A protein surface that mixes aromatic rings with charged side chains poses a double problem: a binder has to cover the rings while leaving each charge either water or a suitable partner. The target here, the cation transport regulator ChaB from Pseudomonas, presented such a surface across helices and their connecting loop.

The target sequence was: MISTTSNDSLAHVEEDEPARINALFYEADRLEESAYRLFNDSRRDAQTWQRFNEAKAMADAKRTEAYQAWMQLRRQPRR

The starting design, a minibinder of 84 residues, was: GQKELNKLKKKSVKSAEKYKKKLKKAKTKSAKKFVLELFAEELGLIQASKMYKNLSPEIKKQMDDFILNLKIDIVRLVMMPNNQ

Computed backbone of the complex, before any changes:
């Protein structure tokens, strides 16, 4: 196995990774905000609660993705 | 029946009061959202209880509507600006 593999994806990740992670947290915040806005309407029914749960799960998944990427960045050696 | 419904309603209101106090202590929006998740889980346990499962369908619907309104009320408190 060649350990000298040129890793454009890894080098790109290190160069732009903070910006990408910030974008992931922003998207998670946006998705979560949209989920809570479902309750700004006058509809107080079970369908709205279910839509909220679904939207919230999507936001949570995005936030987990962002957090995992941030933890991976912290582990990388400095250049 | 109605006696069991009233008991379950009282339990749910007591839970809501507990979590409203926790919301007042939560310092960040994320902490408040976590409190909501715990509250919704606690109400889910009430809806999984033997007393709830033995209710008639009509009474179950009334209980479900009551719980839904409690959850939405707490959601609105979570959505309030942080200057509380």
């Amino acid at each position: 196995m060649i350990s000298t593999t040129s890793n454009d994806s890894l080098a790109h990740v290190e160069e732009d990774e903070p910006a990408r992670i910030n974008a992931l947290f922003y998207e998670a915040d946006r998705l979560e905000e949209s989920a809570y806005r479902l309750f700004n309407d006058s509809r107080r029914d079970a369908q709205t609660w279910q839509r909220f749960n679904e939207a919230k799960a999507m936001a949570d998944a995005k936030r987990t993705e962002a957090y995992q990427a941030w933890m991976q960045l912290r582990r990388q050696p400095r250049r | 029946g109605q006696k069991e419904l009233n008991k379950l309603k009282k339990k749910s209101v007591k839970s809501a009061e507990k979590y409203k106090k926790k919301l007042k202590k939560a310092k960040t929006k994320s902490a408040k959202k976590f409190v909501l998740e715990l509250f919704a889980e606690e109400l889910g346990l009430i809806q999984a209880s033997k007393m709830y499962k033995n209710l008639s369908p009509e009474i179950k619907k009334q209980m479900d509507d009551f719980i839904l309104n409690l959850k939405i009320d707490i959601v609105r408190l979570v959505m309030m600006p942080n200057n509380q």

All structures and binding effects were computed, and only experiments could confirm them. Each variant was made from, and compared with, the best design so far, called the incumbent. Edited residues always belonged to the binder.

The first variant put phenylalanine in place of Ile72, in helix 4, whose contacts were unknown because the starting design had no reliable pose. The edit presumably made the binder far superior, and this variant became the incumbent. Phe72 lay against the target's Phe39, Arg44, Asp45, Thr48 and Trp49. Its broad, flat ring probably fitted this partly aromatic patch better than a branched side chain could.

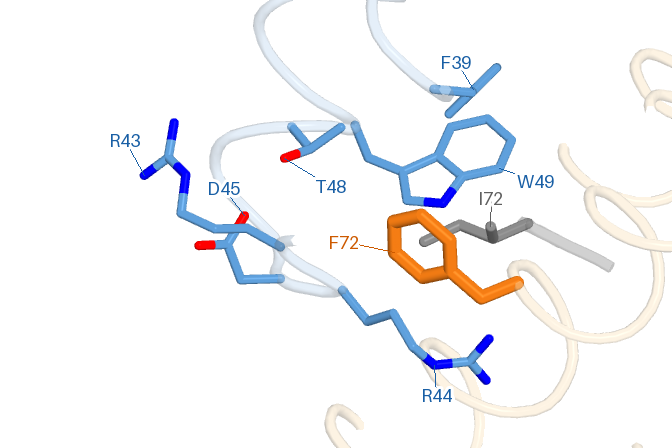
Phenylalanine (orange, new) in place of Ile72 (gray, old), with target residues including Phe39, Arg44 and Trp49 in blue. Here and below, any dashes link polar atoms that lie close in one sampled model; the text follows the consensus of the predictions, so the two can differ.

Next came isoleucine in place of Lys33, a helix 2 residue that rested on the target's Tyr36 and shared a backbone hydrogen bond with it. Carrying this edit, the binder was expected to attach far less firmly. No dependable pose emerged. With the target's Glu32 and Glu33 nearby, the position plausibly suited a long, positive side chain.

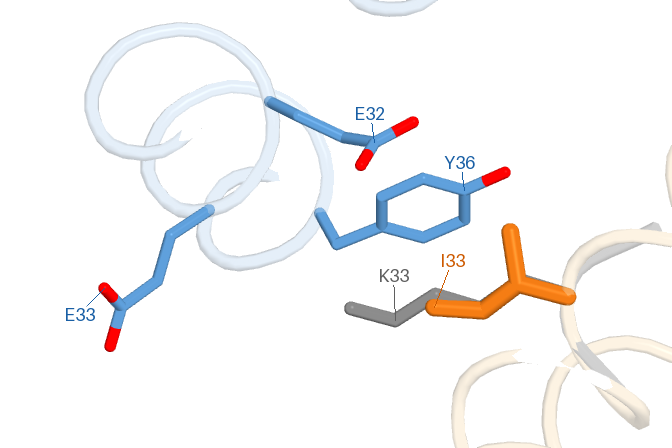
Isoleucine in place of Lys33, with the target's Glu32, Glu33 and Tyr36.

Another variant had leucine in place of Ile67, isoleucine in place of Leu68, threonine in place of Val75 and serine in place of Met80. In helix 4, Leu68 had touched the target's Asp45 and Ala46, and Val75 its Phe39 and Trp49; the other two had no lasting contact. The set was a large predicted loss for binding. Ile68 additionally reached Trp49, whereas Thr75 lost it. A hydroxyl beside aromatic rings may have been costly, though no edit was isolated.

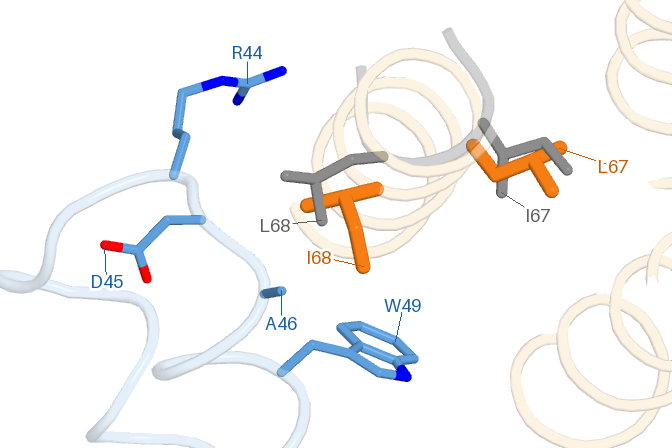
Isoleucine in place of Leu68 and leucine in place of Ile67, with the target's Asp45, Ala46 and Trp49.

Glutamine in place of Leu36, serine in place of Leu68 and tyrosine in place of Phe72 were tried together. Leu36, in helix 2, had met the target's Trp49, Leu68 its Asp45 and Ala46, and Phe72 the patch around Phe39. Predicted binding was much worse than the incumbent's. The binder could not be placed reliably, perhaps because every edit added polarity where nonpolar groups had packed.

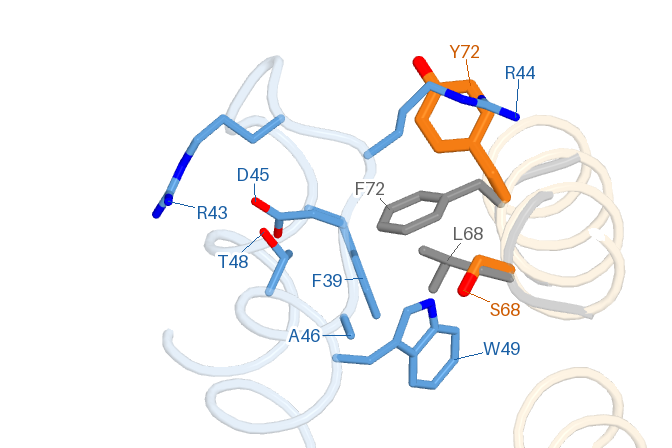
Tyrosine in place of Phe72 and serine in place of Leu68, laid onto the incumbent's pose beside the target's Phe39, Asp45 and Trp49.

The following variant carried isoleucine in place of Glu37, valine in place of Asn69 and phenylalanine in place of Val75. Glu37, in helix 2, had hydrogen-bonded to the target's Tyr36 and formed a salt bridge with its Lys56. Asn69 had grazed Arg44, and Val75 had met Phe39 and Trp49. Predicted affinity went down sharply, leaving no trustworthy pose. Crowding at position 75 or the loss of polar contacts could have contributed.

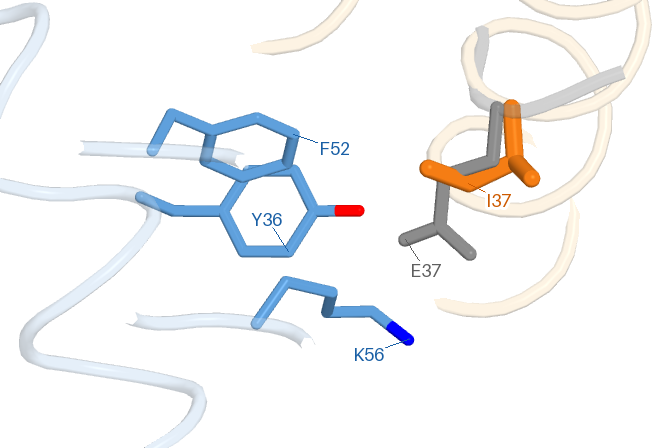
Isoleucine in place of Glu37, with the target's Tyr36, Phe52 and Lys56.

Then came phenylalanine in place of Leu36, isoleucine in place of both Leu68 and Phe72, and leucine in place of Val75. Together the old residues had covered the target's Phe39, Trp49 and adjoining loop. Modeling suggested that the binder lost much of its affinity, and gave no convincing pose. All the replacements were hydrophobic, so shape apparently mattered as well.

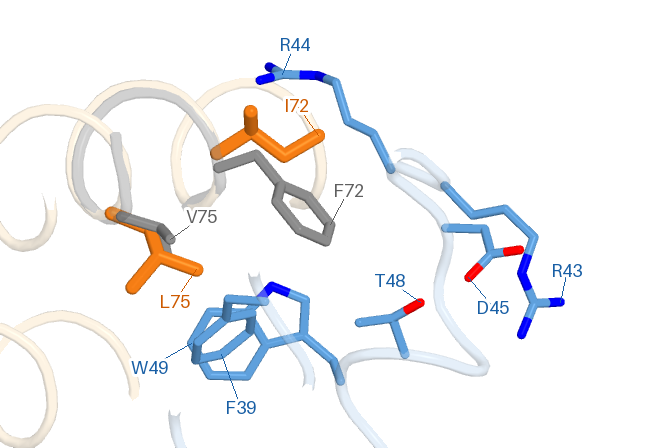
Isoleucine in place of Phe72 and leucine in place of Val75, overlaid on the incumbent's pose near the target's Phe39, Arg44 and Trp49.

Valine in place of Lys71 altered a helix 4 residue that leaned on the target's Trp49. The edit presumably left binding about on par with that of the incumbent, which was kept. Val71 still touched Trp49, although the binder's Leu36 and Val75 no longer did. Lysine had probably contributed through its hydrocarbon stem more than its charge.

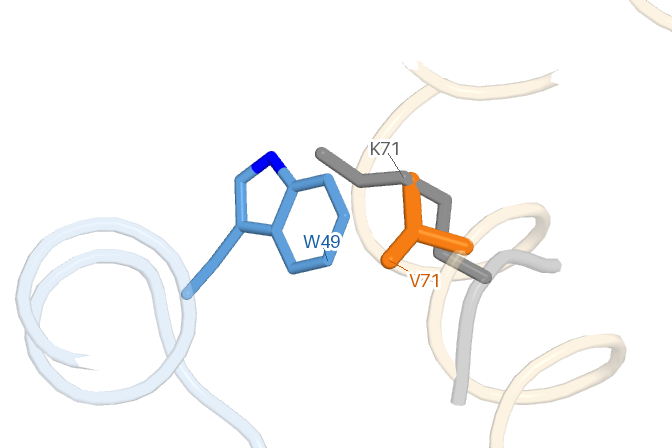
Valine in place of Lys71, with the target's Trp49.

A further variant combined glutamine in place of Glu37, glycine in place of Phe72, threonine in place of Asp73 and isoleucine in place of Val75. Glu37 and Asp73 had paired with the target's Lys56 and Arg44, respectively, while the others shared Phe39 and Trp49. So edited, the binder was predicted to hold far less firmly. No settled pose appeared, plausibly because a ring and both charges had gone at once.

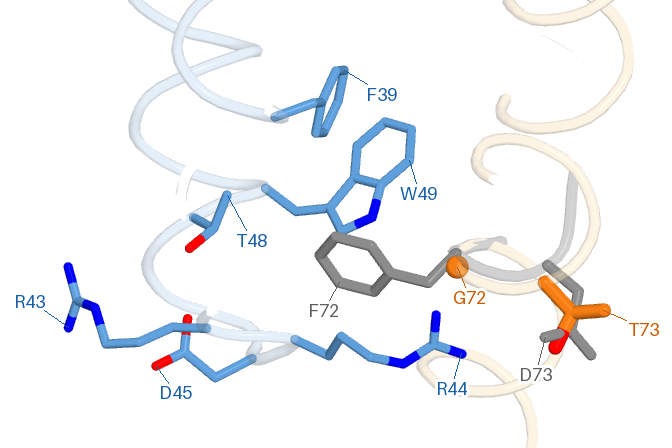
Glycine in place of Phe72 and threonine in place of Asp73, set on the incumbent's pose with the target's Phe39, Arg44 and Trp49.

Arginine in place of Lys33 was joined by valine in place of both Leu68 and Phe72, and phenylalanine in place of Ile74. Lys33 had contacted the target's Tyr36, Leu68 and Phe72 its loop region, and Ile74 nothing consistently. The combination was a computed loss for binding. Arg33 formed salt bridges with the target's Glu32 and Glu33, and Val68 kept leucine's partners, but Val72 reached only Arg44. Lost packing probably outweighed the new charge pairs.

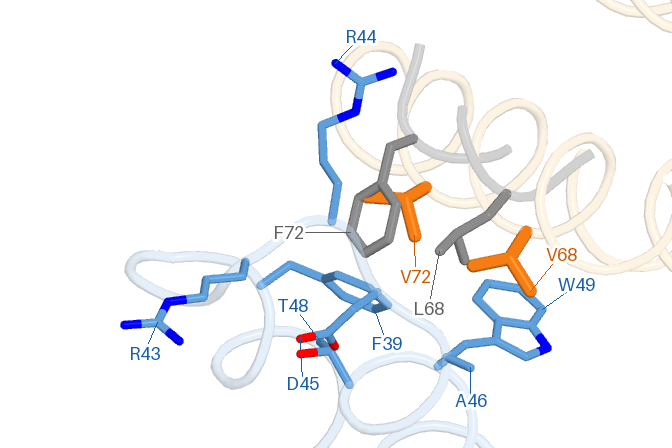
Valine in place of Phe72 and Leu68, with the target's Phe39, Arg44, Ala46 and Trp49.

Arginine in place of Lys33 was also tried with alanine in place of Glu37, aspartate in place of Arg76 and tryptophan in place of Met79. Lys33, Glu37 and Met79 had all touched the target's Tyr36, and Glu37 its Lys56 too; Arg76 had no regular partner. Predicted binding was better, and this variant became the incumbent. Arg33 paired with the target's Glu32 and Glu33, while Ala37 made no lasting contact. From helix 4, Asp76 paired with the target's Arg44, and Trp79 lay along its Tyr36, Arg37 and Asn40, hydrogen-bonding to Asn40 and the Tyr36 backbone. Better charge matching was a plausible cause, but the credit could not be divided.

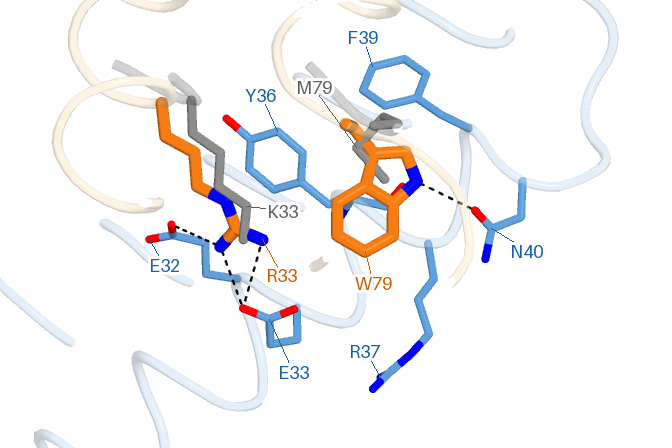
Tryptophan in place of Met79 and arginine in place of Lys33, with the target's Glu32, Glu33, Tyr36 and Asn40.

That incumbent received lysine in place of Leu68, leucine in place of Lys71 and arginine in place of Asp73. Leu68 had covered the target's Asp45, Ala46 and Trp49, Lys71 had met Trp49, and Asp73 had brushed Arg44. Predicted affinity fell steeply, with no credible pose. Burying a charge at position 68, or bringing a positive one near the target's Arg44, might have been responsible.

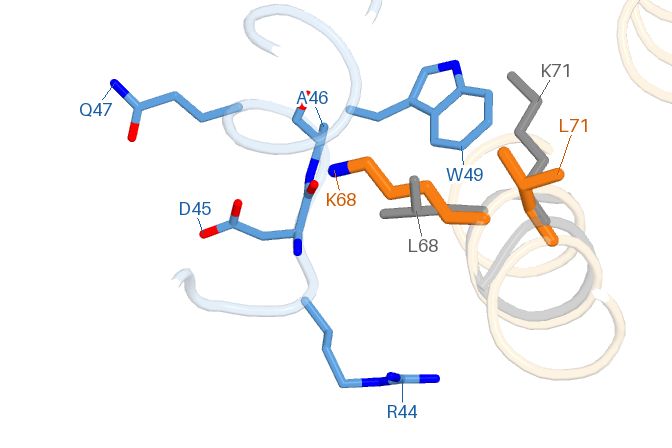
Lysine in place of Leu68 and leucine in place of Lys71, laid onto the incumbent's pose beside the target's Asp45, Ala46 and Trp49.

Next were glutamate in place of Ala37, phenylalanine in place of Ile74 and methionine in place of Trp79. Of the old residues, only Trp79 had steadily engaged the target, at Tyr36, Arg37 and Asn40. Modeling suggested that the binder gained affinity, and these edits were carried forward. Glu37 recovered its bonds to the target's Tyr36 and Lys56, despite lying near the like-charged Glu32. Met79 merely skimmed the surface, and Phe74 had no consistent partner. The restored glutamate may have been worth more than tryptophan's extensive contacts.

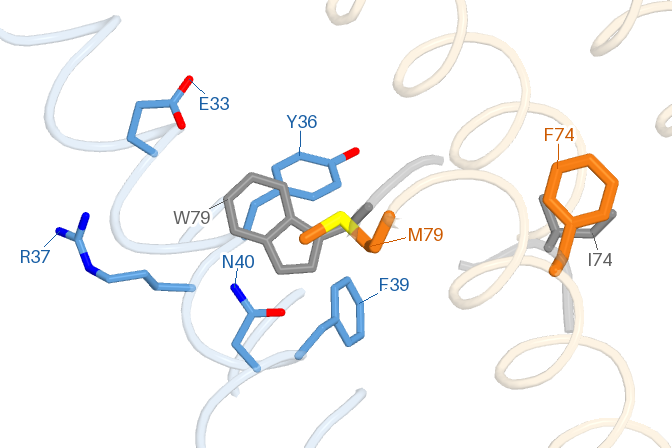
Methionine in place of Trp79 and phenylalanine in place of Ile74, with the target's Tyr36, Arg37 and Asn40.

Helix 2 then took asparagine in place of Lys29, tyrosine in place of Arg33 and tryptophan in place of Ala40. Both basic residues had paired with the target's Glu33, Arg33 had also held Tyr36, and Ala40 had touched Trp49. These edits presumably made the binder far inferior to the incumbent. Asn29 and Tyr33 hydrogen-bonded to Glu33, and Trp40 spread over the target's Tyr36, Trp49 and Phe52. Neutral hydrogen bonds and added bulk were apparently poor compensation for salt bridges.

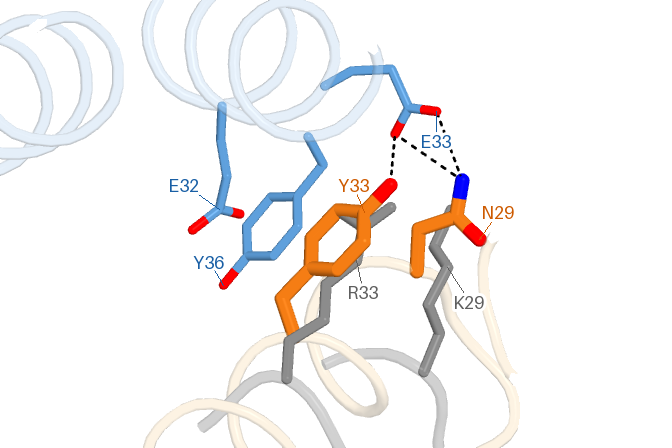
Tyrosine in place of Arg33 and asparagine in place of Lys29, with the target's Glu32, Glu33 and Tyr36.

Isoleucine in place of Phe72 was then tested alone. In this incumbent, Phe72 touched the target's Phe39, Arg44, Asp45, Thr48 and Trp49, with a backbone hydrogen bond to Arg44. Carrying isoleucine, the binder was expected to attach much less firmly. Ile72 retained only Phe39 and Arg44, suggesting that it could not span the patch.

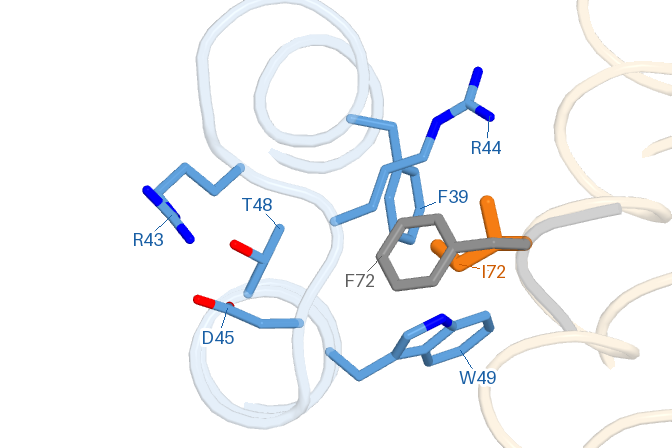
Isoleucine in place of Phe72, with the target's Phe39, Arg44, Thr48 and Trp49.

Glutamine in place of Phe72 changed the same ring, with the same target neighbors. It was a predicted loss for binding, though milder than with isoleucine. Gln72 lay against the target's Arg44 and hydrogen-bonded to its backbone, which may have partly offset the missing aromatic packing.

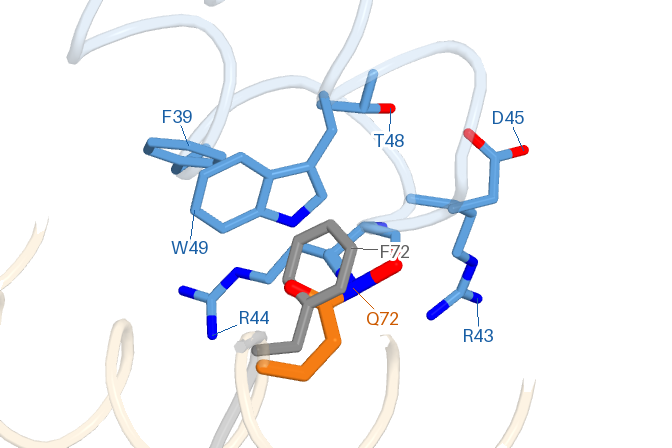
Glutamine in place of Phe72, with the target's Phe39, Arg44 and Trp49.

Glutamate in place of Phe72 again altered the contact with the target's Phe39, Trp49 and loop. Computed binding was far worse than the incumbent's, and no reliable pose remained. Unlike the similarly sized glutamine, charged glutamate could not donate a side-chain hydrogen bond, and it may have been costly to bury near the target's Asp45.

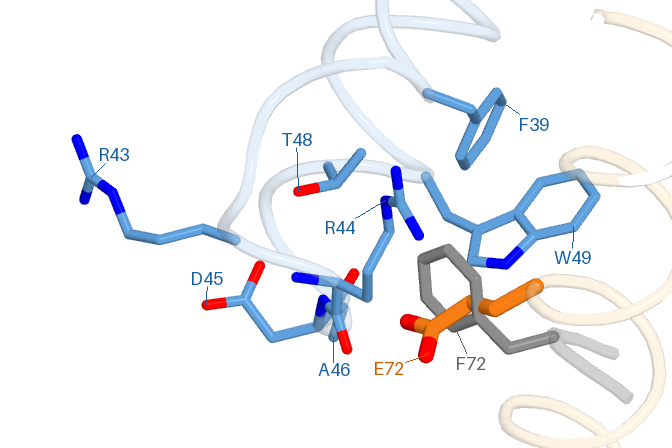
Glutamate in place of Phe72, with the target's Phe39, Arg44, Asp45 and Trp49.

Another variant had leucine in place of Lys71, isoleucine in place of Phe72 and tyrosine in place of Val75. All the old residues had touched the target's Trp49, and the latter two its Phe39. Predicted affinity dropped greatly. Leu71 kept Trp49, Ile72 met only Arg44, and Tyr75 reached the target's Tyr36, Phe39 and Arg44, hydrogen-bonding to the Tyr36 backbone. A ring at position 75 seemingly could not stand in for one at 72.

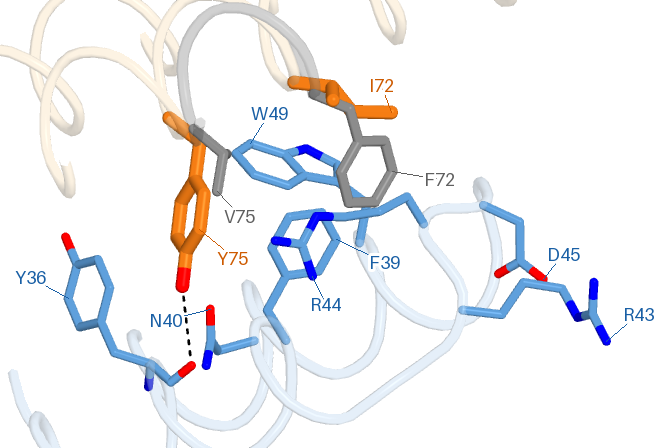
Isoleucine in place of Phe72 and tyrosine in place of Val75, with the target's Tyr36, Phe39, Arg44 and Trp49.

The best design overall was therefore the variant that restored Glu37 and Met79. It differed from the start by Arg33, Phe72, Phe74 and Asp76, had a confidently modeled interface, and was predicted to bind far better.

Its sequence was: GQKELNKLKKKSVKSAEKYKKKLKKAKTKSAKRFVLELFAEELGLIQASKMYKNLSPEIKKQMDDFILNLKFDFVDLVMMPNNQ

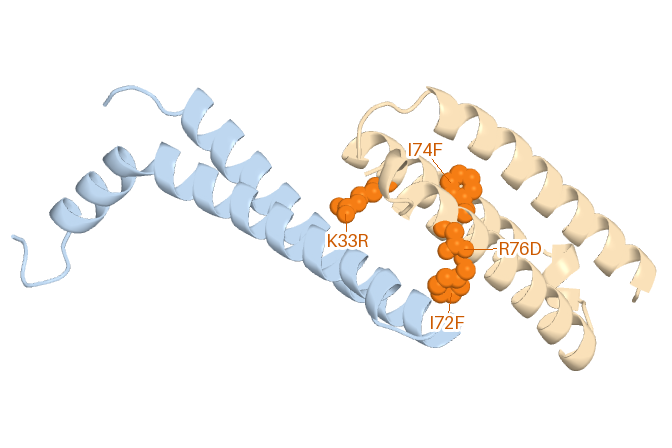
The whole final complex, with the target pale blue, the binder pale orange and side chains that differ from the start as orange spheres.

Above all, the predictions favored phenylalanine at binder position 72, against the target's Phe39, Trp49 and the loop between them. Around it, the binder's Leu36, Ala40, Leu68, Lys71 and Val75 supplied hydrocarbon surface for Trp49, and position 71 also tolerated valine. Beyond this core they favored complementary charges: Lys29 and Arg33 facing the target's Glu33, Glu37 facing its Lys56 and Tyr36, and Asp73 and Asp76 facing its Arg44. They argued against aliphatic, polar or acidic replacements at 72 and against isoleucine at 33. Less certainly, since those edits came in groups, they also argued against polar side chains at 68, polar or larger ones at 75, and a positive charge at 73.